Our target was a CxxC motif-containing protein from Clostridia, or possibly one domain of it: MIEKKTIICIGCPKGCSIKISHDGGSIQDISGYTCKKGLEYAQNELISPKRILTSTIKIKNGDPPLLPVKTKDAISKGKIFDCMKEICKIELQAPVALGTIVKSNIGGTGVDLVATNNISVKYAQLV

Our starting binder was this nanobody: DVQLVESGGGLVQPGGSLRLSCAASESIEYYPPLAWYRQGPGEQRELVAVIIGDDLEDYADSVKGRFTISRDNAKNMVYLLMSNLRPEDTAVYYCNRPGMSPWGQGTQVTVSS

Let's get our bearings on the target. The site included a helical stretch carrying Lys77, Ile80, Phe81, Met84, Lys85, Ile87 and Cys88. Beside it lay strand residues Thr54 to Lys58 and Leu66, and loop residues Arg51 and Leu53. Numbering is sequential along each chain, with no antibody scheme.

Every structure and outcome you'll hear about was computed, and none was tested at the bench. Each variant was built on, and compared with, the best design up to then, which I'll call the baseline.

## Val50Ile

We began with Val50Ile, in the binder's CDR2, and predicted binding worsened sharply. Valine had rested against the target's Met84, but with isoleucine the complex could not be modelled reliably. Perhaps there was no room for an extra carbon. Valine stayed.

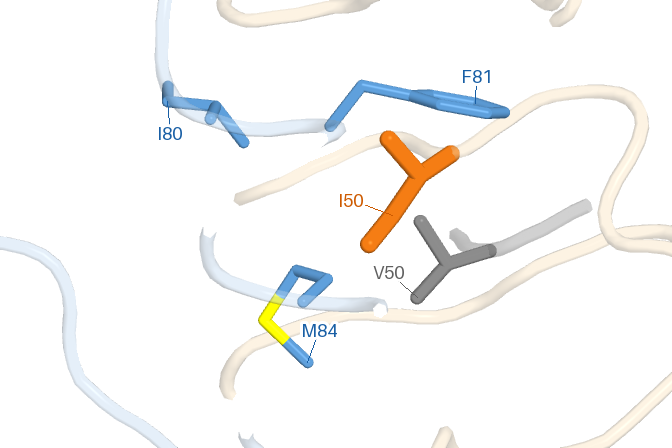
Val50Ile with target Ile80, Phe81 and Met84; close-ups show the old side chain in gray, the new in orange and target residues in blue. The close-ups each come from a single predicted structure, whose polar contacts are dashed; some don't hold up in repeat predictions, and the text doesn't count them.

## Ile52Leu

Against the baseline, Ile52Leu, also in CDR2, won on predicted binding, and it was carried forward. Isoleucine had touched only the target's Leu53, while leucine reached Ile80 as well. The two are the same size, so branching farther from the backbone presumably suited this hydrophobic patch.

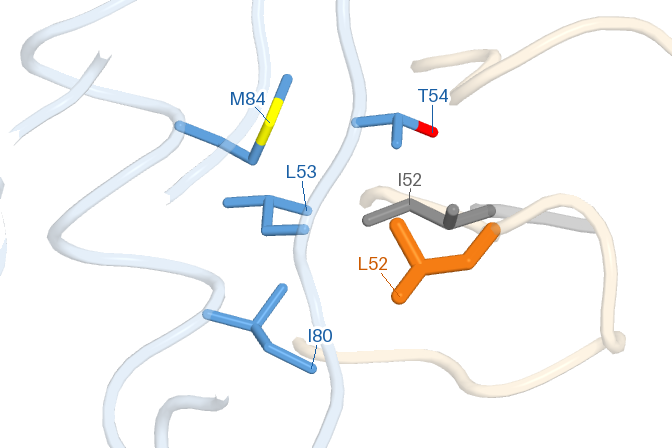
Ile52Leu with target Leu53, Thr54, Ile80 and Met84.

## Leu56Glu

Leu56Glu, farther along CDR2, was predicted to improve binding, and it joined the baseline. Leucine had lain against the target's Arg51, Lys77 and Ile80, offering nothing to the two positive charges. Glutamate formed salt bridges with both and still packed against Lys77 and Ile80, which plausibly explains the gain. Elsewhere, binder Leu52 now met target Arg51, and binder Arg97 met target Leu66.

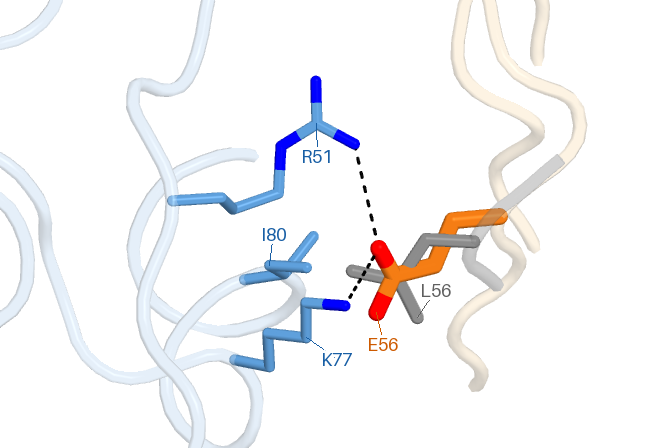
Leu56Glu with target Arg51, Lys77 and Ile80.

## Tyr59Leu

For the Tyr59Leu variant, the predicted strength of binding stayed about level. Either side chain at this CDR2 position only grazed the target's Phe81, so there seemed little to gain or lose. The baseline kept tyrosine.

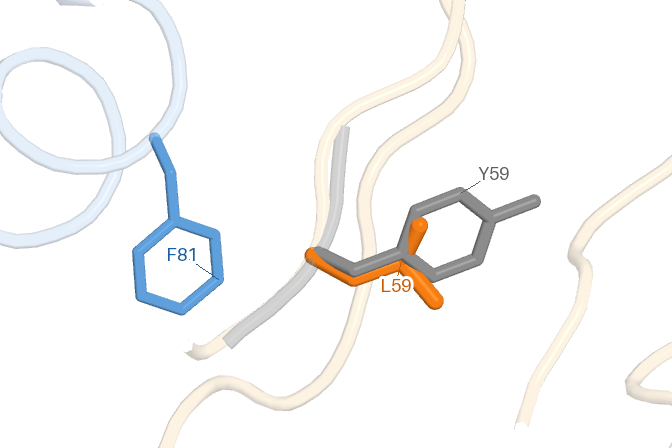
Tyr59Leu with target Phe81.

## Pro98Ile

Now to CDR3 and Pro98Ile, where predicted binding worsened greatly. Proline had packed against the target's Met84 and Cys88, with its backbone hydrogen-bonded to target Thr56. The variant gave no trustworthy arrangement of the two proteins, so we had no new contacts to explain the loss. Proline remained.

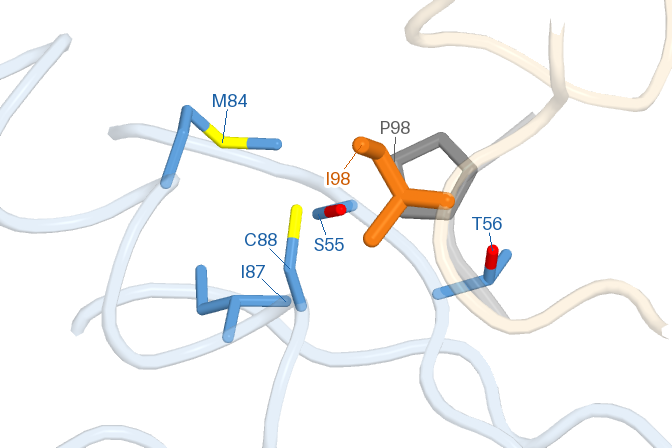
Pro98Ile with target Ser55, Thr56, Met84, Ile87 and Cys88.

## Val50Ala

Against the baseline, Val50Ala lost on computed binding by a wide margin and was dropped. Valine's contact with target Met84 gave way to an uncertain binding mode. With both a larger and a smaller side chain faring badly, I'd infer that this spot needed a close fit.

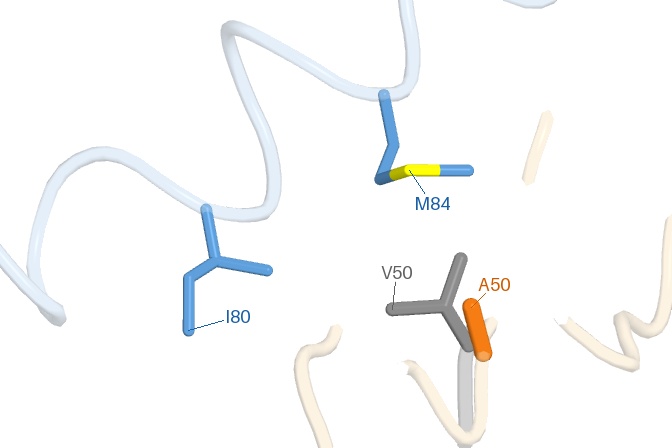
Val50Ala laid onto the earlier design's pose, with target Ile80 and Met84.

## Pro98Glu

Pro98Glu was predicted to impair binding severely, and it too was discarded. No dependable complex emerged. A carboxylate would be costly to bury where proline had met the target's Met84 and Cys88. But uncharged isoleucine had also done badly, so charge need not have been the whole story.

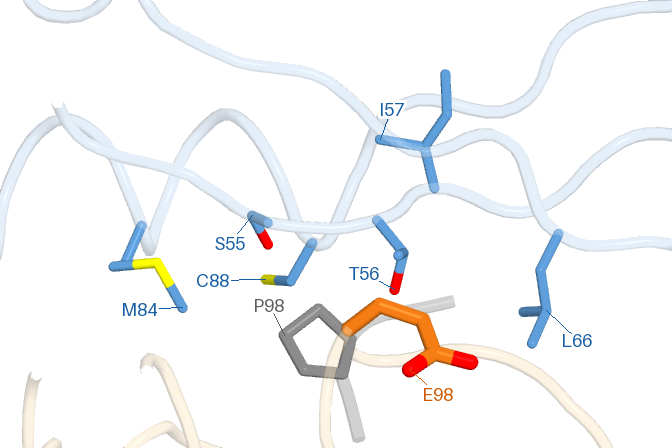
Pro98Glu with target Ser55, Thr56, Ile57, Leu66, Met84 and Cys88.

## Leu52Asn

For the Leu52Asn variant, the predicted strength of binding shrank drastically. Leucine had nestled against the target's Arg51, Leu53 and Ile80, whereas the asparagine variant could not be placed with confidence. Asparagine is similar in shape but polar, suggesting that this patch needed a greasy side chain as well as the proper branching. Leucine stayed.

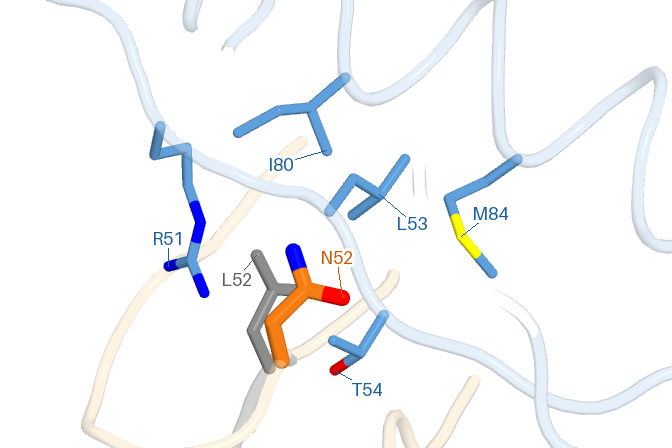
Leu52Asn laid onto the earlier design's pose, with target Arg51, Leu53, Thr54, Ile80 and Met84.

## Asp58Thr

Next came Asp58Thr, in CDR2, and predicted binding held. Aspartate had packed against the target's Ile80 and Phe81 and hydrogen-bonded to the Phe81 backbone. Threonine kept the packing without the bond, which apparently was dispensable. The baseline did not change.

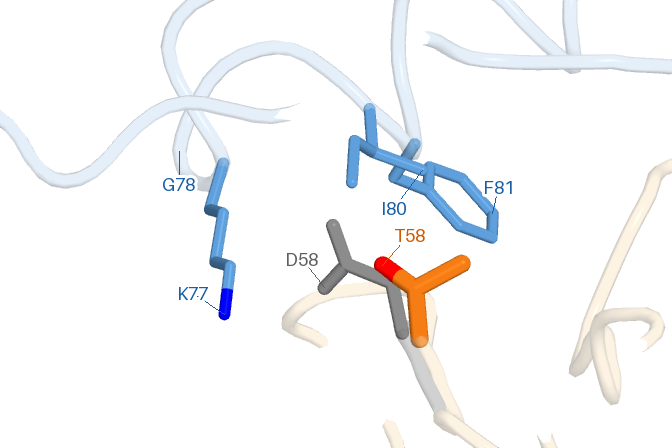
Asp58Thr with target Lys77, Gly78, Ile80 and Phe81.

## Asp58Ser

Against the baseline, Asp58Ser roughly tied on predicted binding. Serine preserved both the packing on target Ile80 and Phe81 and the hydrogen bond. So the negative charge seemed unnecessary too, although aspartate was retained.

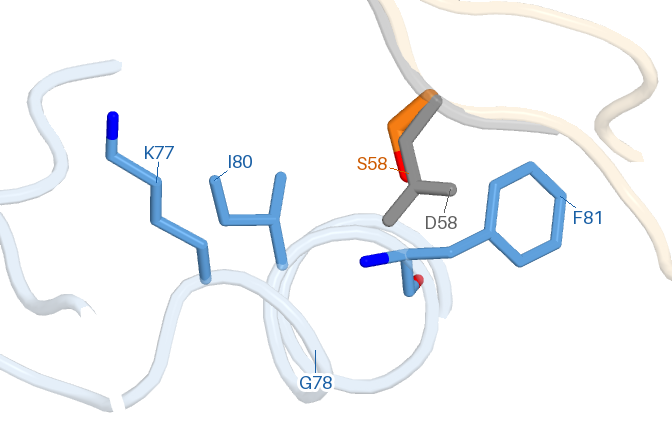
Asp58Ser with target Lys77, Gly78, Ile80 and Phe81.

## Glu56Gln

Glu56Gln was predicted to impair binding. This is a useful comparison, because glutamine has nearly glutamate's shape without its charge. It touched and hydrogen-bonded to the target's Lys77, but both salt bridges and the Ile80 contact disappeared. Binder Arg97 also left target Leu66. A neutral hydrogen bond seemed a poor substitute for paired charges, and glutamate stayed.

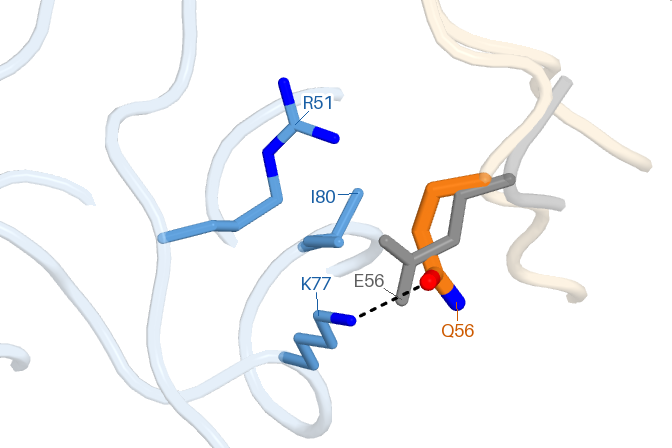
Glu56Gln with target Arg51, Lys77 and Ile80.

## Gly99Asp

For the Gly99Asp variant, in CDR3, the predicted strength of binding fell steeply. Glycine had only skimmed the target's Thr56, Ile57, Lys58 and Leu66, and with aspartate there was no credible model of the complex. A side chain may have crowded the strand, or the loop may have needed glycine's backbone freedom. Glycine was kept.

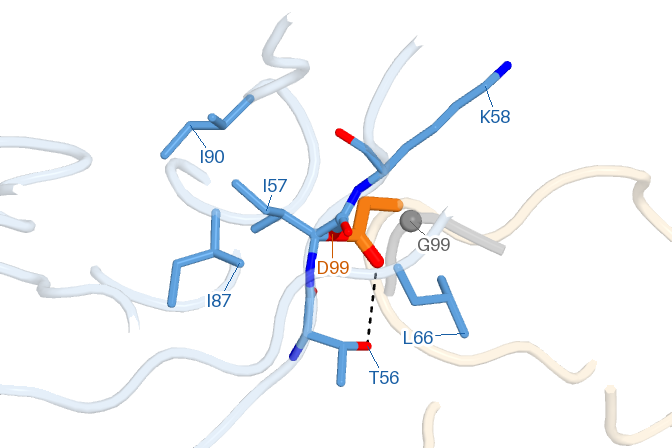
Gly99Asp with target Thr56, Ile57, Lys58, Leu66, Ile87 and Ile90.

## Glu56Met

With Glu56Met, predicted binding worsened, and the baseline stood. Methionine lay against the target's Arg51, Lys77 and Ile80 but could form no salt bridges, and binder Leu52 lost touch with Arg51. Leucine, glutamine and methionine had now all trailed glutamate here, which points to the negative charge.

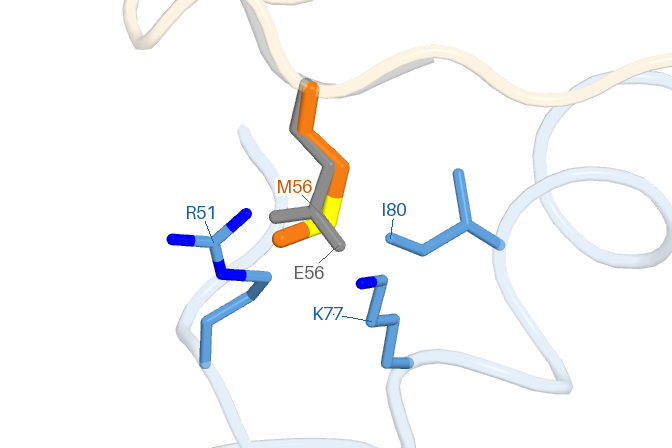
Glu56Met with target Arg51, Lys77 and Ile80.

## Asp58Tyr

Against the baseline, Asp58Tyr came out about even on computed binding and was not adopted. The ring added target Lys77 to the Ile80 and Phe81 contacts, but the hydrogen bond went, as did binder Leu52's contact with Ile80. Those changes may have cancelled, or this position may simply have been tolerant.

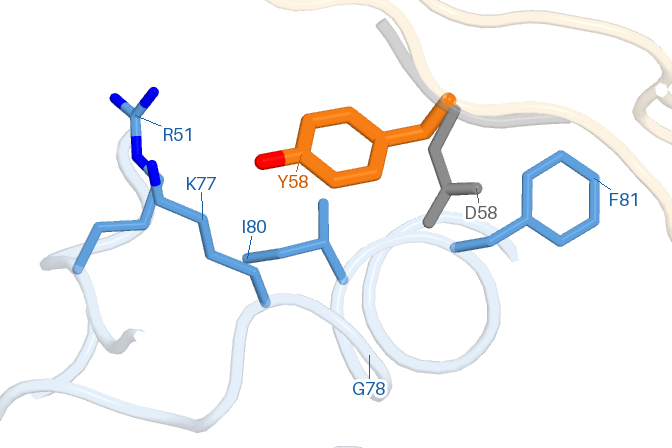
Asp58Tyr with target Arg51, Lys77, Gly78, Ile80 and Phe81.

## Pro98Ile with Met100Tyr

Pro98Ile and Met100Tyr, together in CDR3, were predicted to improve binding, and both entered the baseline. Isoleucine kept proline's backbone hydrogen bond to target Thr56 and its packing against Met84 and Cys88. Tyrosine, like methionine in the baseline, merely brushed target Leu66. Binder Pro32 gained a contact with target Thr56, while binder Leu47 and Arg97 lost theirs with target Lys85 and Leu66, respectively.

Remember that Pro98Ile alone had fared very badly. Its effect seemed to depend on its neighbour, though these contacts don't tell us why. Met100Tyr was never tried alone, so the credit belongs to the pair.

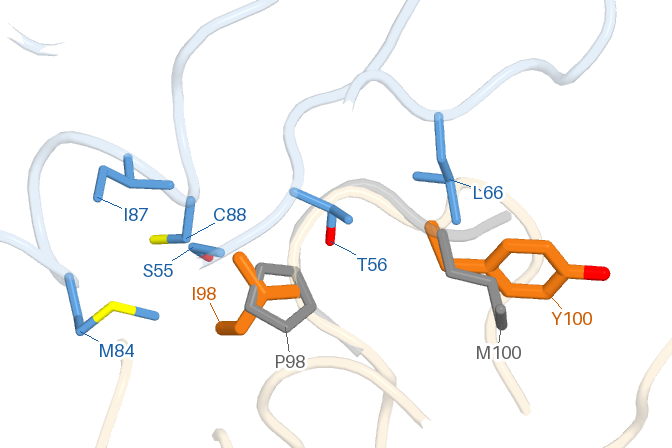
Pro98Ile and Met100Tyr with target Ser55, Thr56, Leu66, Met84, Ile87 and Cys88.

## Glu56Ile with Ile98Ser

For the variant combining Glu56Ile and Ile98Ser, the predicted strength of binding shrank dramatically, and neither replacement was kept. There was no reliable complex to inspect. The first removed the charge that had paired with target Arg51 and Lys77, and the second removed hydrophobic bulk beside target Met84 and Cys88. Either could have hurt, and we can't divide the blame.

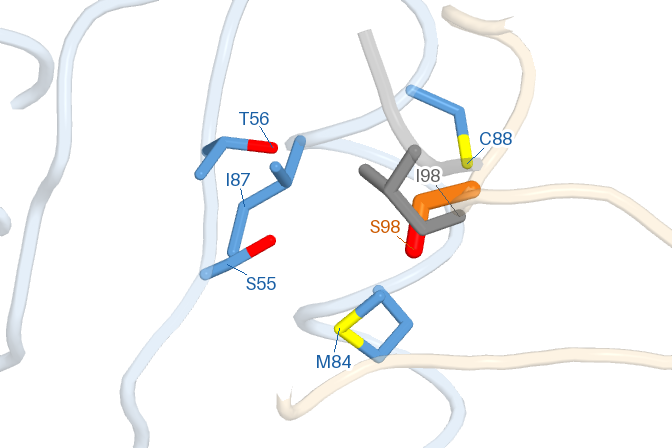
The Ile98Ser replacement with target Ser55, Thr56, Met84, Ile87 and Cys88.

## Pro33Val

Over in CDR1 came Pro33Val, and predicted binding improved, making this the new baseline. Valine touched the target's Ser55 and Met84, just as proline had in the baseline. The differences lay elsewhere: binder Pro32 shifted from target Thr56 to Thr54 and Ser55, and binder Leu47 regained target Lys85. Removing proline's ring may have let the loop settle more comfortably against the strand.

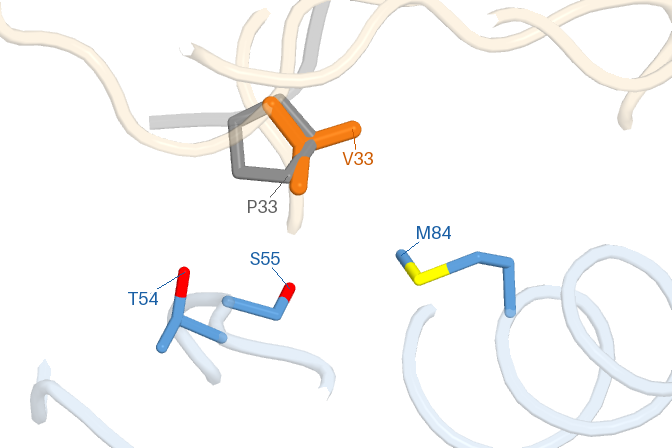
Pro33Val with target Thr54, Ser55 and Met84.

## What the target wants

That variant was the best overall, and its sequence was: DVQLVESGGGLVQPGGSLRLSCAASESIEYYPVLAWYRQGPGEQRELVAVILGDDEEDYADSVKGRFTISRDNAKNMVYLLMSNLRPEDTAVYYCNRIGYSPWGQGTQVTVSS

It carried Pro33Val, Ile52Leu, Leu56Glu, Pro98Ile and Met100Tyr. Its interface was modelled with confidence, and it was predicted to bind far better than the starting nanobody.

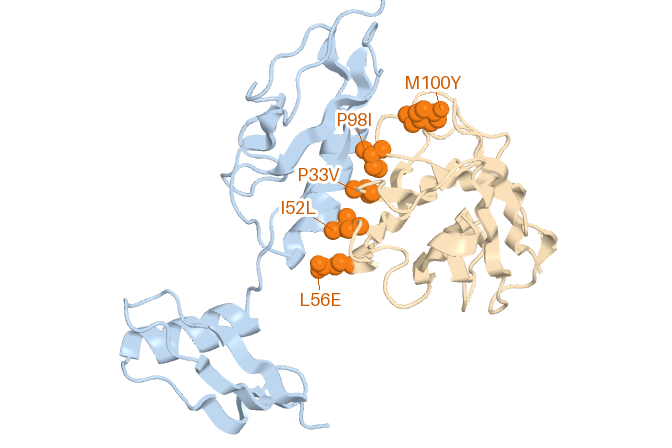
The whole final complex, with the target in pale blue, the binder in pale orange and side chains that differ from the start as orange spheres.

So what should you take home? The predictions favor closely fitted hydrophobic side chains around the target's helix. Binder Val33, Val50 and Ile98 converged on Met84, with Ile98 also reaching Ile87 and Cys88 and hydrogen-bonding through its backbone to Thr56. Binder Leu52 spanned target Leu53 and Ile80. Framework residues Tyr37, Leu47 and Ala60 covered the stretch from Phe81 to Cys88, though none was varied.

They also favor negative charge facing the target's Arg51 and Lys77. Binder Glu56 paired with both, and binder Asp54 with Arg51 in the final model. Binder positions 58 and 59 accepted every replacement tried, without benefit.

Finally, the predictions argue against resizing Val50, making position 52 polar, neutralizing position 56, or putting an acid at 98 or 99. And they favor isoleucine at 98 only in the company of Tyr100, so judge neighbouring loop replacements together.